# A nanobody against a Synechococcus DUF302 protein

The target is a DUF302 domain-containing protein from an unclassified Synechococcus, possibly a single domain of it: MLAVLDLGDSLRSKGINFSEQCQVFEVCNPQQAAYVLSKDMKLTMALPCRISVFTEAGQTRIGMIRPEGMLSNLSTEPGLIELAHDVESATTAIIQAAAI

The starting nanobody is: QVQLVESGGGLVQAGGSLRLACIASGRTISIYDMAWFRQAPGKEREFVAAITRSSDSTYYGESVKGRFTISRDNAKNTVYLQMNRLKPEDTAVYFCAADDLDYVYTFTPGAFDFWGQGTQVTVSS

Predicted structure:
């Protein structure tokens, strides 16, 4: 985990009437990030992976946008697609462990 | 829209095995995360197992880990739940569920949009 952004508190601190909880957690495996960037530096715009903890319709949710879908829309490099599978599997495991 | 139909439920003695199947139609299951949930009388729906679309990674509820195995056959458009060493506590209606969203959430009932009608599993002592 690289960083935490409490977006909900940030919005409220600027006077915006925002009633939900919203925290964004940045997660990064340095070896995987280095591999991705070695193939195409423009992919830095999709990094790092973000896991959000937020409220919606009275429920707390923990989730992320799927890394495989995101990367496969940006690159056809076979090594990146295989890595995206690994990244998605690892981050999915983090999300399920956090629900305990 | 994907349609899900469960089968394979029934009555089994404790210690026995059952294999549930969830047959999908309308859409190929290759684009979905697939899961099994169960609901015993008077209780909330409980996560049993999930298999992801991208890597076929599998996840299990704590009470079934080591005893149940989820698997997927994309060619038959079917998801299976192999249930071994069954206990009376496993008695429930078992539901197949599917999610094709571009997000992944924790595996709760609210994370899945598509559901089968359920199949009853009864484990006698």
């Amino acid at each position: 985990m690289l960083a935490v952004l409490d977006l909900g508190d940030s919005l409220r601190s600027k006077g915006i009437n925002f009633s939900e909880q919203c925290q964004v957690f940045e997660v990064c495996n340095p070896q995987q990030a280095a591999y991705v960037l070695s193939k195409d530096m423009k992919l830095t715009m999709a990094l790092p992976c973000r896991i959000s903890v937020f409220t919606e319709a009275g429920q707390t949710r923990i989730g992320m946008i799927r890394p495989e879908g995101m990367l496969s829309n940006l690159s056809t490099e076979p090594g990146l697609i295989e890595l995206a599978h690994d990244v998605e599997s690892a981050t999915t495991a983090i999300i399920q462990a956090a629900a305990i | 829209q994907v349609q899900l139909v469960e089968s394979g439920g029934g009555l089994v003695q404790a210690g026995g095995s059952l294999r549930l199947a969830c047959i999908a139609s309308g859409r190929t299951i290759s684009i979905y995360d697939m899961a099994w949930f169960r609901q015993a009388p008077g209780k909330e729906r409980e996560f049993v197992a999930a298999i992801t679309r991208s890597s076929d990674s599998t996840y299990y509820g704590e009470s079934v880990k080591g005893r149940f195995t989820i698997s997927r056959d994309n060619a038959k458009n079917t998801v299976y739940l192999q249930m071994n060493r069954l206990k009376p506590e496993d008695t429930a209606v078992y539901f197949c569920a599917a999610d094709d969203l571009d997000y992944v959430y924790t595996f709760t009932p609210g994370a899945f949009d598509f559901w089968g009608q359920g199949t009853q599993v009864t484990v006698s002592s």

Residues are numbered sequentially along each chain, without an antibody numbering scheme. Every structure and change in binding here is a computed prediction, unconfirmed by measurement.

The site combines a strand, a loop and a helix. The binder's CDR3 runs along target strand residues R61 to I65, pairing backbones with I62 and M64. Target R66, in the adjoining loop, forms salt bridges with binder D33 and D99 and hydrogen bonds with the CDR3 backbone. CDR2 lies against the target helix from H85 to Q96.

Each mutant is built from the best design so far, the parent, and compared with it.

## The strand, R66 and the helix face

The binder with V104→W is predicted to underperform the parent by a wide margin. This CDR3 valine pairs its backbone with target M64 and nestles against M64 and R66. The mutant cannot be placed reliably on the target, probably because an indole is too big for a spot where the backbones come so close.

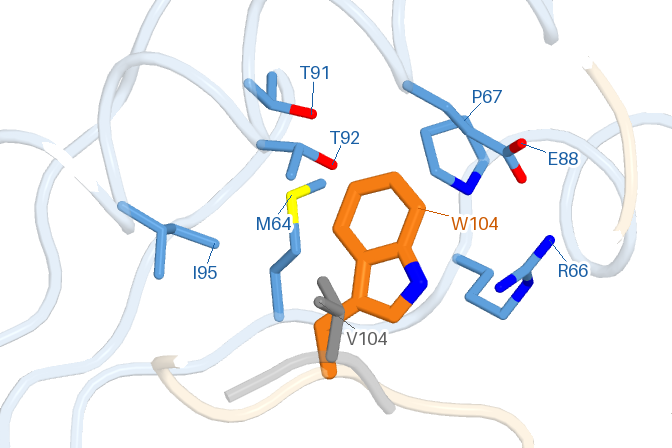
V104→W near target M64, R66 and T92, with the old side chain gray, the new one orange and target residues blue. The close-ups each come from a single predicted structure, whose polar contacts are dashed; the discussion ignores those that don't recur across predictions.

The computed binding call for D33→H, in CDR1, is no real change. The salt bridge to target R66 goes, but histidine rests against that arginine and hydrogen-bonds to target E88. Among other shifts, binder R53 gains a salt bridge to target E68 while binder S54 loses its bond there. The trades seem to cancel, and the parent stays.

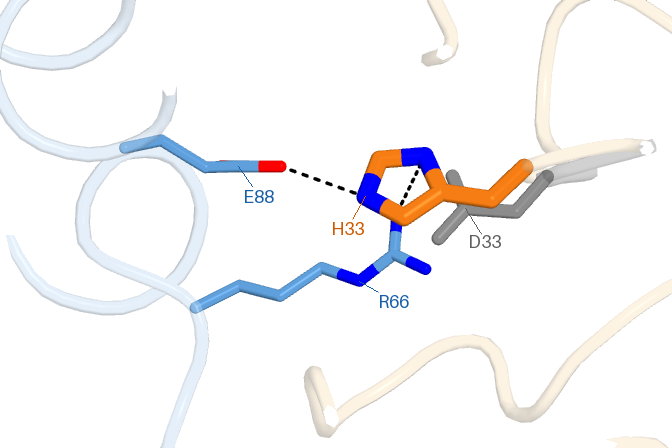
D33→H with target R66 and E88.

Following S57→D, in CDR2, the complex shows improved predicted binding. Aspartate keeps serine's hydrogen bond to target S89, while binder Y59 moves its bond from the backbone of target S89 to that of A93. A carboxylate may be the better acceptor for the S89 hydroxyl, though such similar contacts leave the gain largely unexplained. This mutant becomes the parent.

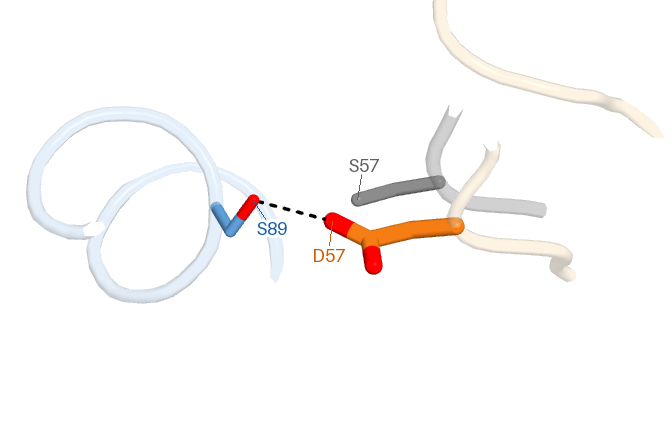
S57→D with target S89.

With Y59→W and F107→E together, the interface is predicted to bind far worse. In the parent, Y59 of CDR2 lies across target T92, A93 and Q96, and F107 of CDR3 also leans on Q96. No dependable complex emerges for the mutant. Enlarging one ring and replacing the other with a charge could each spoil the fit against the helix, so neither can be singled out.

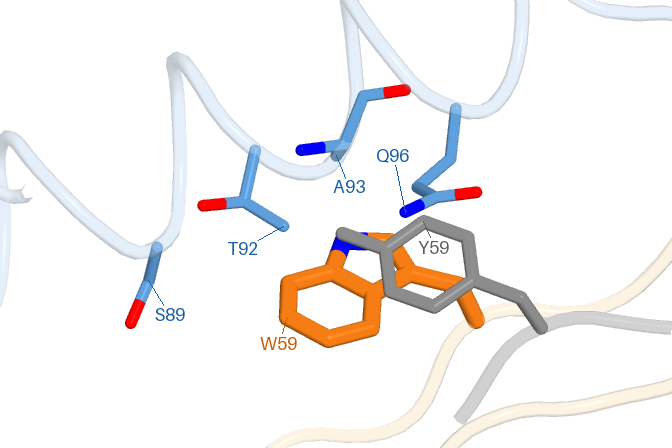
Y59→W with target S89, T92, A93 and Q96.

The modelled verdict on D33→W is sharply reduced binding. The salt bridge to target R66 is removed, and the binder finds no convincing position. Since histidine gives up the same charge harmlessly, the likelier trouble is tryptophan's bulk, or its failure to supply a replacement polar contact.

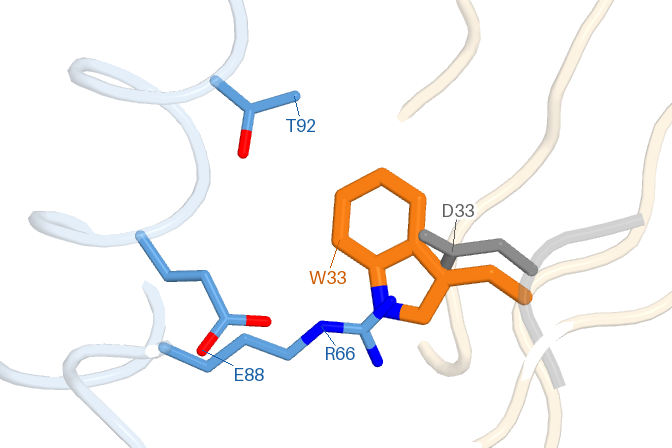
D33→W with target R66, E88 and T92.

## CDR3 between the strand and Q96

The binder with D102→E is expected to roughly match the parent. Both residues hold target R66 backbone to backbone, so an extra methylene in the side chain plausibly matters little. The parent keeps its aspartate.

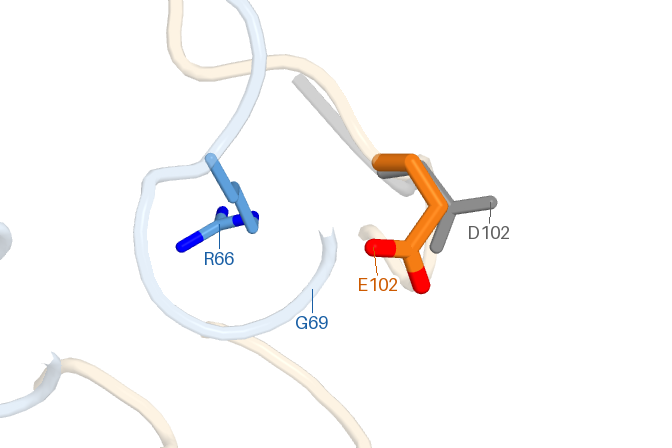
D102→E with target R66 and G69.

For Y105→R with T106→I, the computed call is a loss. Arginine keeps the backbone bond to target Q96 but gives up tyrosine's contact with target R61 and G63. Isoleucine touches target I62, I95 and A99 as threonine does, yet the backbone pairing with I62 disappears. Either swap could be loosening CDR3 from the strand.

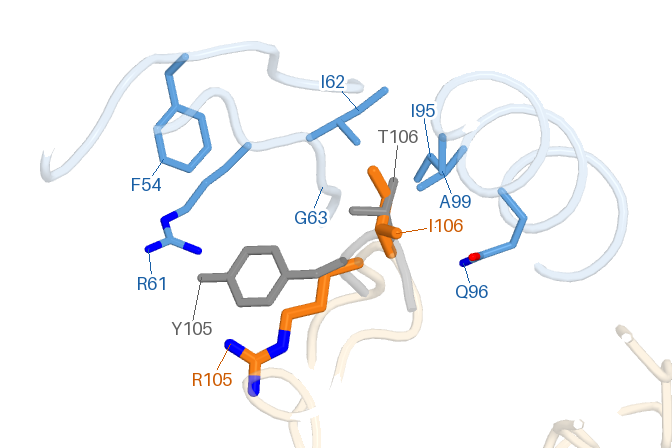
Y105→R and T106→I with target R61, I62, G63, I95 and Q96.

Following R53→K and F107→D, the complex shows severely impaired predicted binding. R53 of CDR2 lies against target R66 despite their like charges, and F107 covers target Q96. The mutant yields no trustworthy arrangement to inspect. Trading a ring for a small acid is the more drastic chemistry, but this pair cannot apportion the blame.

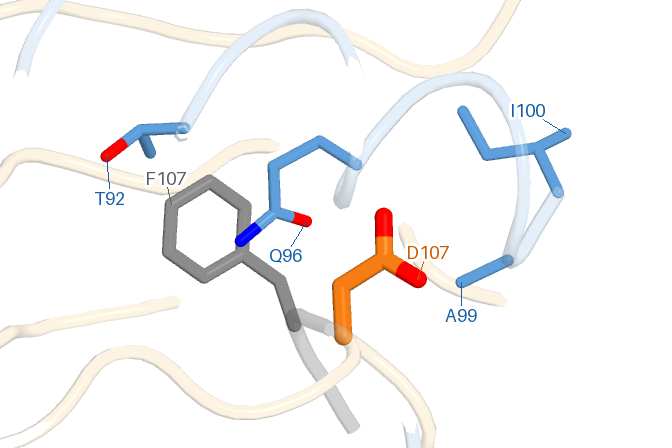
F107→D with target T92, Q96, A99 and I100.

For the F107→M mutant, the interface binds far worse in the model. Methionine retains both the backbone hydrogen bond and the side-chain contact with target Q96, so the contacts do not account for the drop. The flat, rigid ring may support the loop's shape in a way a flexible chain cannot, which would also fit both double mutants that put an acid here.

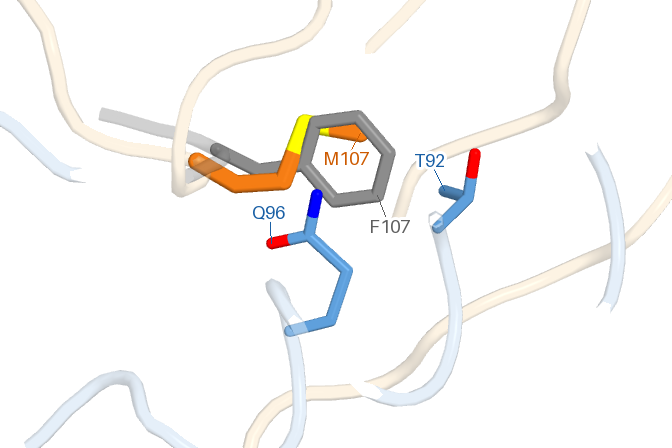
F107→M with target T92 and Q96.

The predicted verdict on Y103→N is improved binding. In this parent the tyrosine rests against target I65, whereas asparagine hydrogen-bonds through its backbone to target R66. Binder D100 also gains a backbone bond to R66, and binder R53 and S54 engage target E68 and E88 respectively, though binder V104 loses touch with target I95. The smaller residue may let CDR3 settle around the arginine. N103 joins D57 in the new parent.

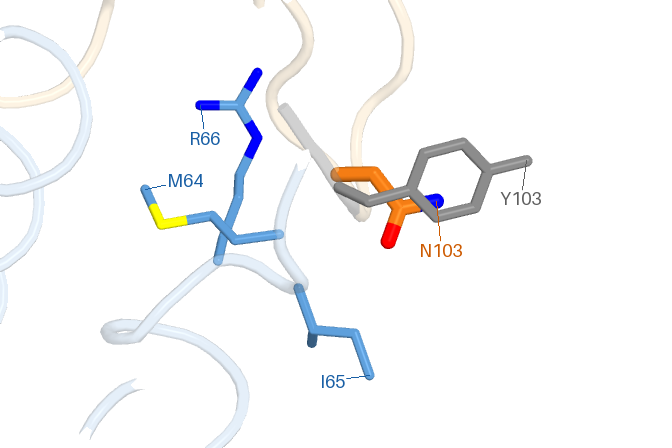
Y103→N with target M64, I65 and R66.

## The helix end and the flanks of CDR3

The binder with T106→H is predicted to do about as well as the parent. Histidine preserves the backbone pairing with target I62 but trades side-chain contact with I62 and A99 for Q96 and I100, staying against I95. It also hydrogen-bonds to the target backbone at Q96 and A98. The new bonds apparently just offset what is surrendered, and threonine stays.

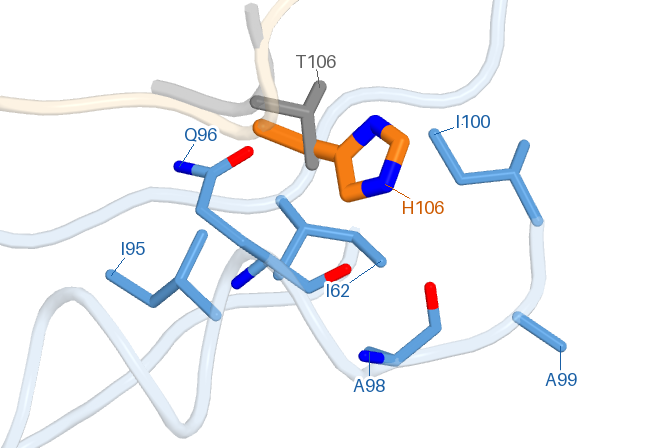
T106→H with target I62, I95, Q96, A98 and I100.

The computed call for L101→W is a loss. Both residues reach target R66 only through their backbone, so the indole earns nothing. Meanwhile binder D100 loses its bond to R66 and binder R53 its salt bridge to target E68, suggesting that the bulk disturbs the neighbors.

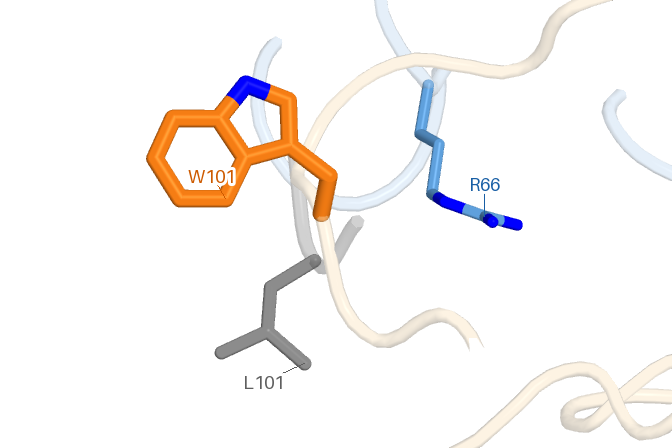
L101→W with target R66.

Following L101→W combined with T106→H, modelled binding is impaired. W101 keeps its backbone bond to target R66, and H106 pairs with target I62 and touches I95, Q96 and I100. The bridge from binder R53 to target E68 is again missing. Given the two single mutants, tryptophan is the probable cause.

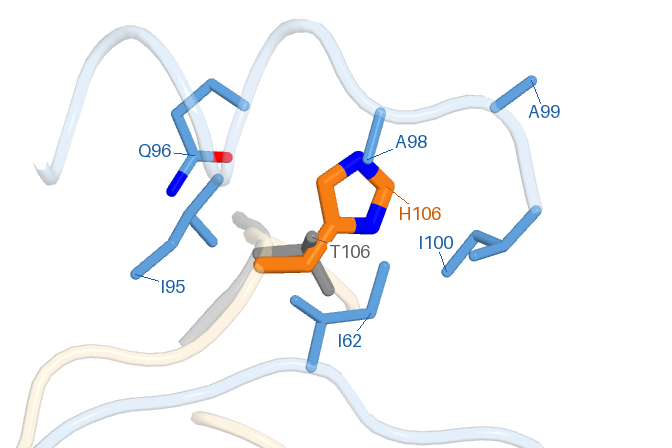
T106→H with target I62, I95, Q96 and I100.

With T106→H and G110→R, the interface is predicted to bind better. H106 keeps the pairing with target I62, hydrogen-bonds to the I95 backbone and touches Q96 and I100. Where glycine only grazes target R61, arginine lies along it despite the like charge and bonds to it through its own backbone. It also hydrogen-bonds to target Q59 and the E56 backbone.

Because histidine alone is neutral, this added reach probably supplies the gain, although R110 is never tested without H106. Both swaps pass into the parent.

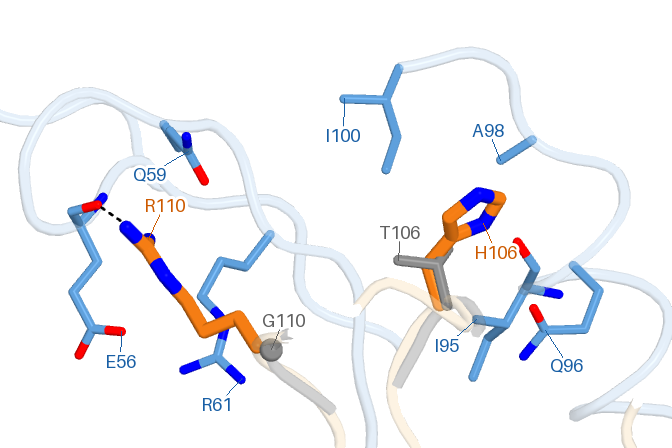
T106→H and G110→R with target E56, Q59, R61, I95 and Q96.

## CDR3 from R66 to R61

The modelled verdict on D99→N is essentially unchanged binding. The salt bridge to target R66 becomes a neutral hydrogen bond, which seems sufficient, perhaps because binder D33 still offers a countercharge. The swap is not carried forward.

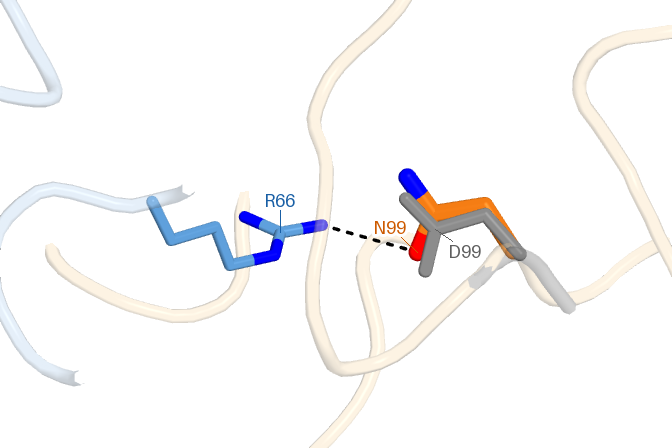
D99→N with target R66.

The binder with N103→D and V104→W is expected to fall far short of the parent. There, N103 bonds through its backbone to target R66, and V104 fits among target M64, R66 and T92. The mutant has no credible docked structure. Tryptophan alone is similarly damaging in the starting design, so it could explain the result, leaving the aspartate's effect unknown.

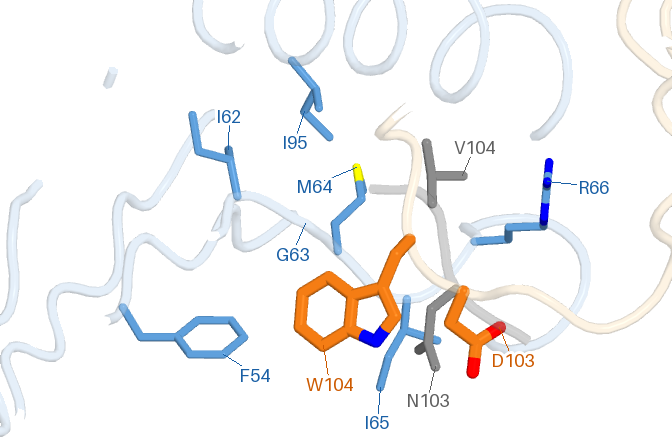
N103→D and V104→W with target M64, I65, R66 and I95.

The computed call for L101→W, now on the parent carrying H106 and R110, is a loss. The backbone bond to target R66 survives, but that of binder D100 does not. Once more the large ring adds no contact and appears to unsettle its surroundings.

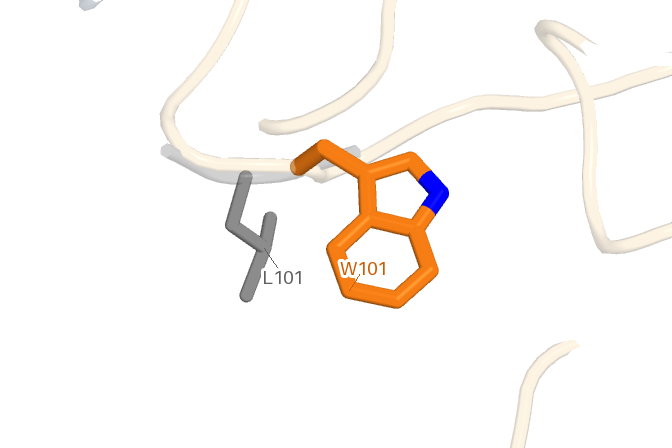
L101→W, with no target residue close enough to be drawn.

Following Y105→R on its own, the complex shows greatly impaired predicted binding. Tyrosine lies over target R61 and G63 while its backbone bonds to Q96; with arginine, the binder's position becomes uncertain. A ring suits the flat surface a glycine leaves, whereas arginine likely covers it poorly and brings positive charge beside R61. That also fits the milder loss when this swap accompanies T106→I on an earlier parent.

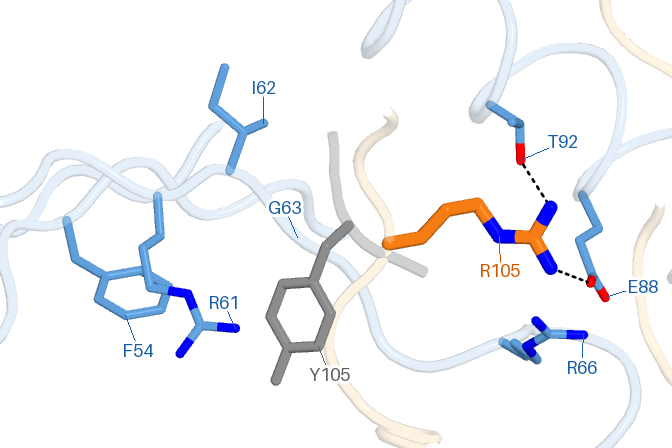
Y105→R with target R61, I62 and G63.

## What the target asks of a binder

The best design carries S57→D, Y103→N, T106→H and G110→R: QVQLVESGGGLVQAGGSLRLACIASGRTISIYDMAWFRQAPGKEREFVAAITRSSDDTYYGESVKGRFTISRDNAKNTVYLQMNRLKPEDTAVYFCAADDLDNVYHFTPRAFDFWGQGTQVTVSS

It is predicted to bind far better than the starting nanobody, with moderate confidence in the modelled interface.

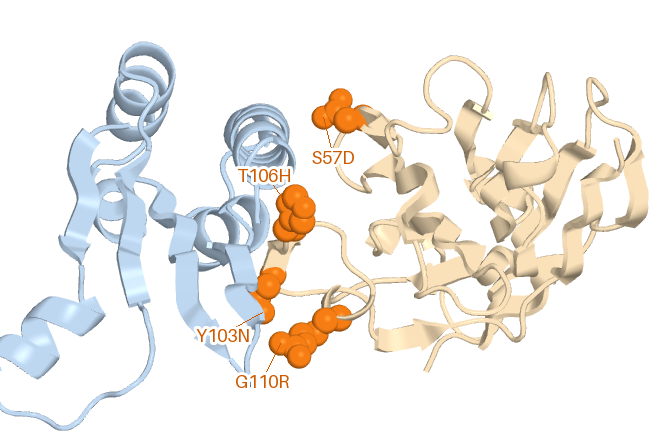
The whole final complex, target pale blue and binder pale orange, with side chains that differ from the start as orange spheres.

The predictions favor a CDR3 that pairs backbones with target I62 and M64 and surrounds R66 with backbone hydrogen bonds. On the binder, that means compact valine at 104, asparagine over tyrosine at 103, and aromatic rings at 105 and 107, facing the target's strand and Q96 respectively. Position 106 accepts threonine or histidine, and with histidine there, arginine at 110 extends the interface to target E56, Q59 and R61. Along the target helix, aspartate is preferred to serine at binder position 57, with Y59 retained beside it.

Individual charges around target R66 look negotiable, since the binder tolerates histidine at 33 or asparagine at 99, and either acid serves at 102. Bulk and lost rings are less forgiven: the predictions argue against tryptophan at 33, 101 or 104, arginine at 105, and replacing F107, even with another hydrophobic residue such as methionine.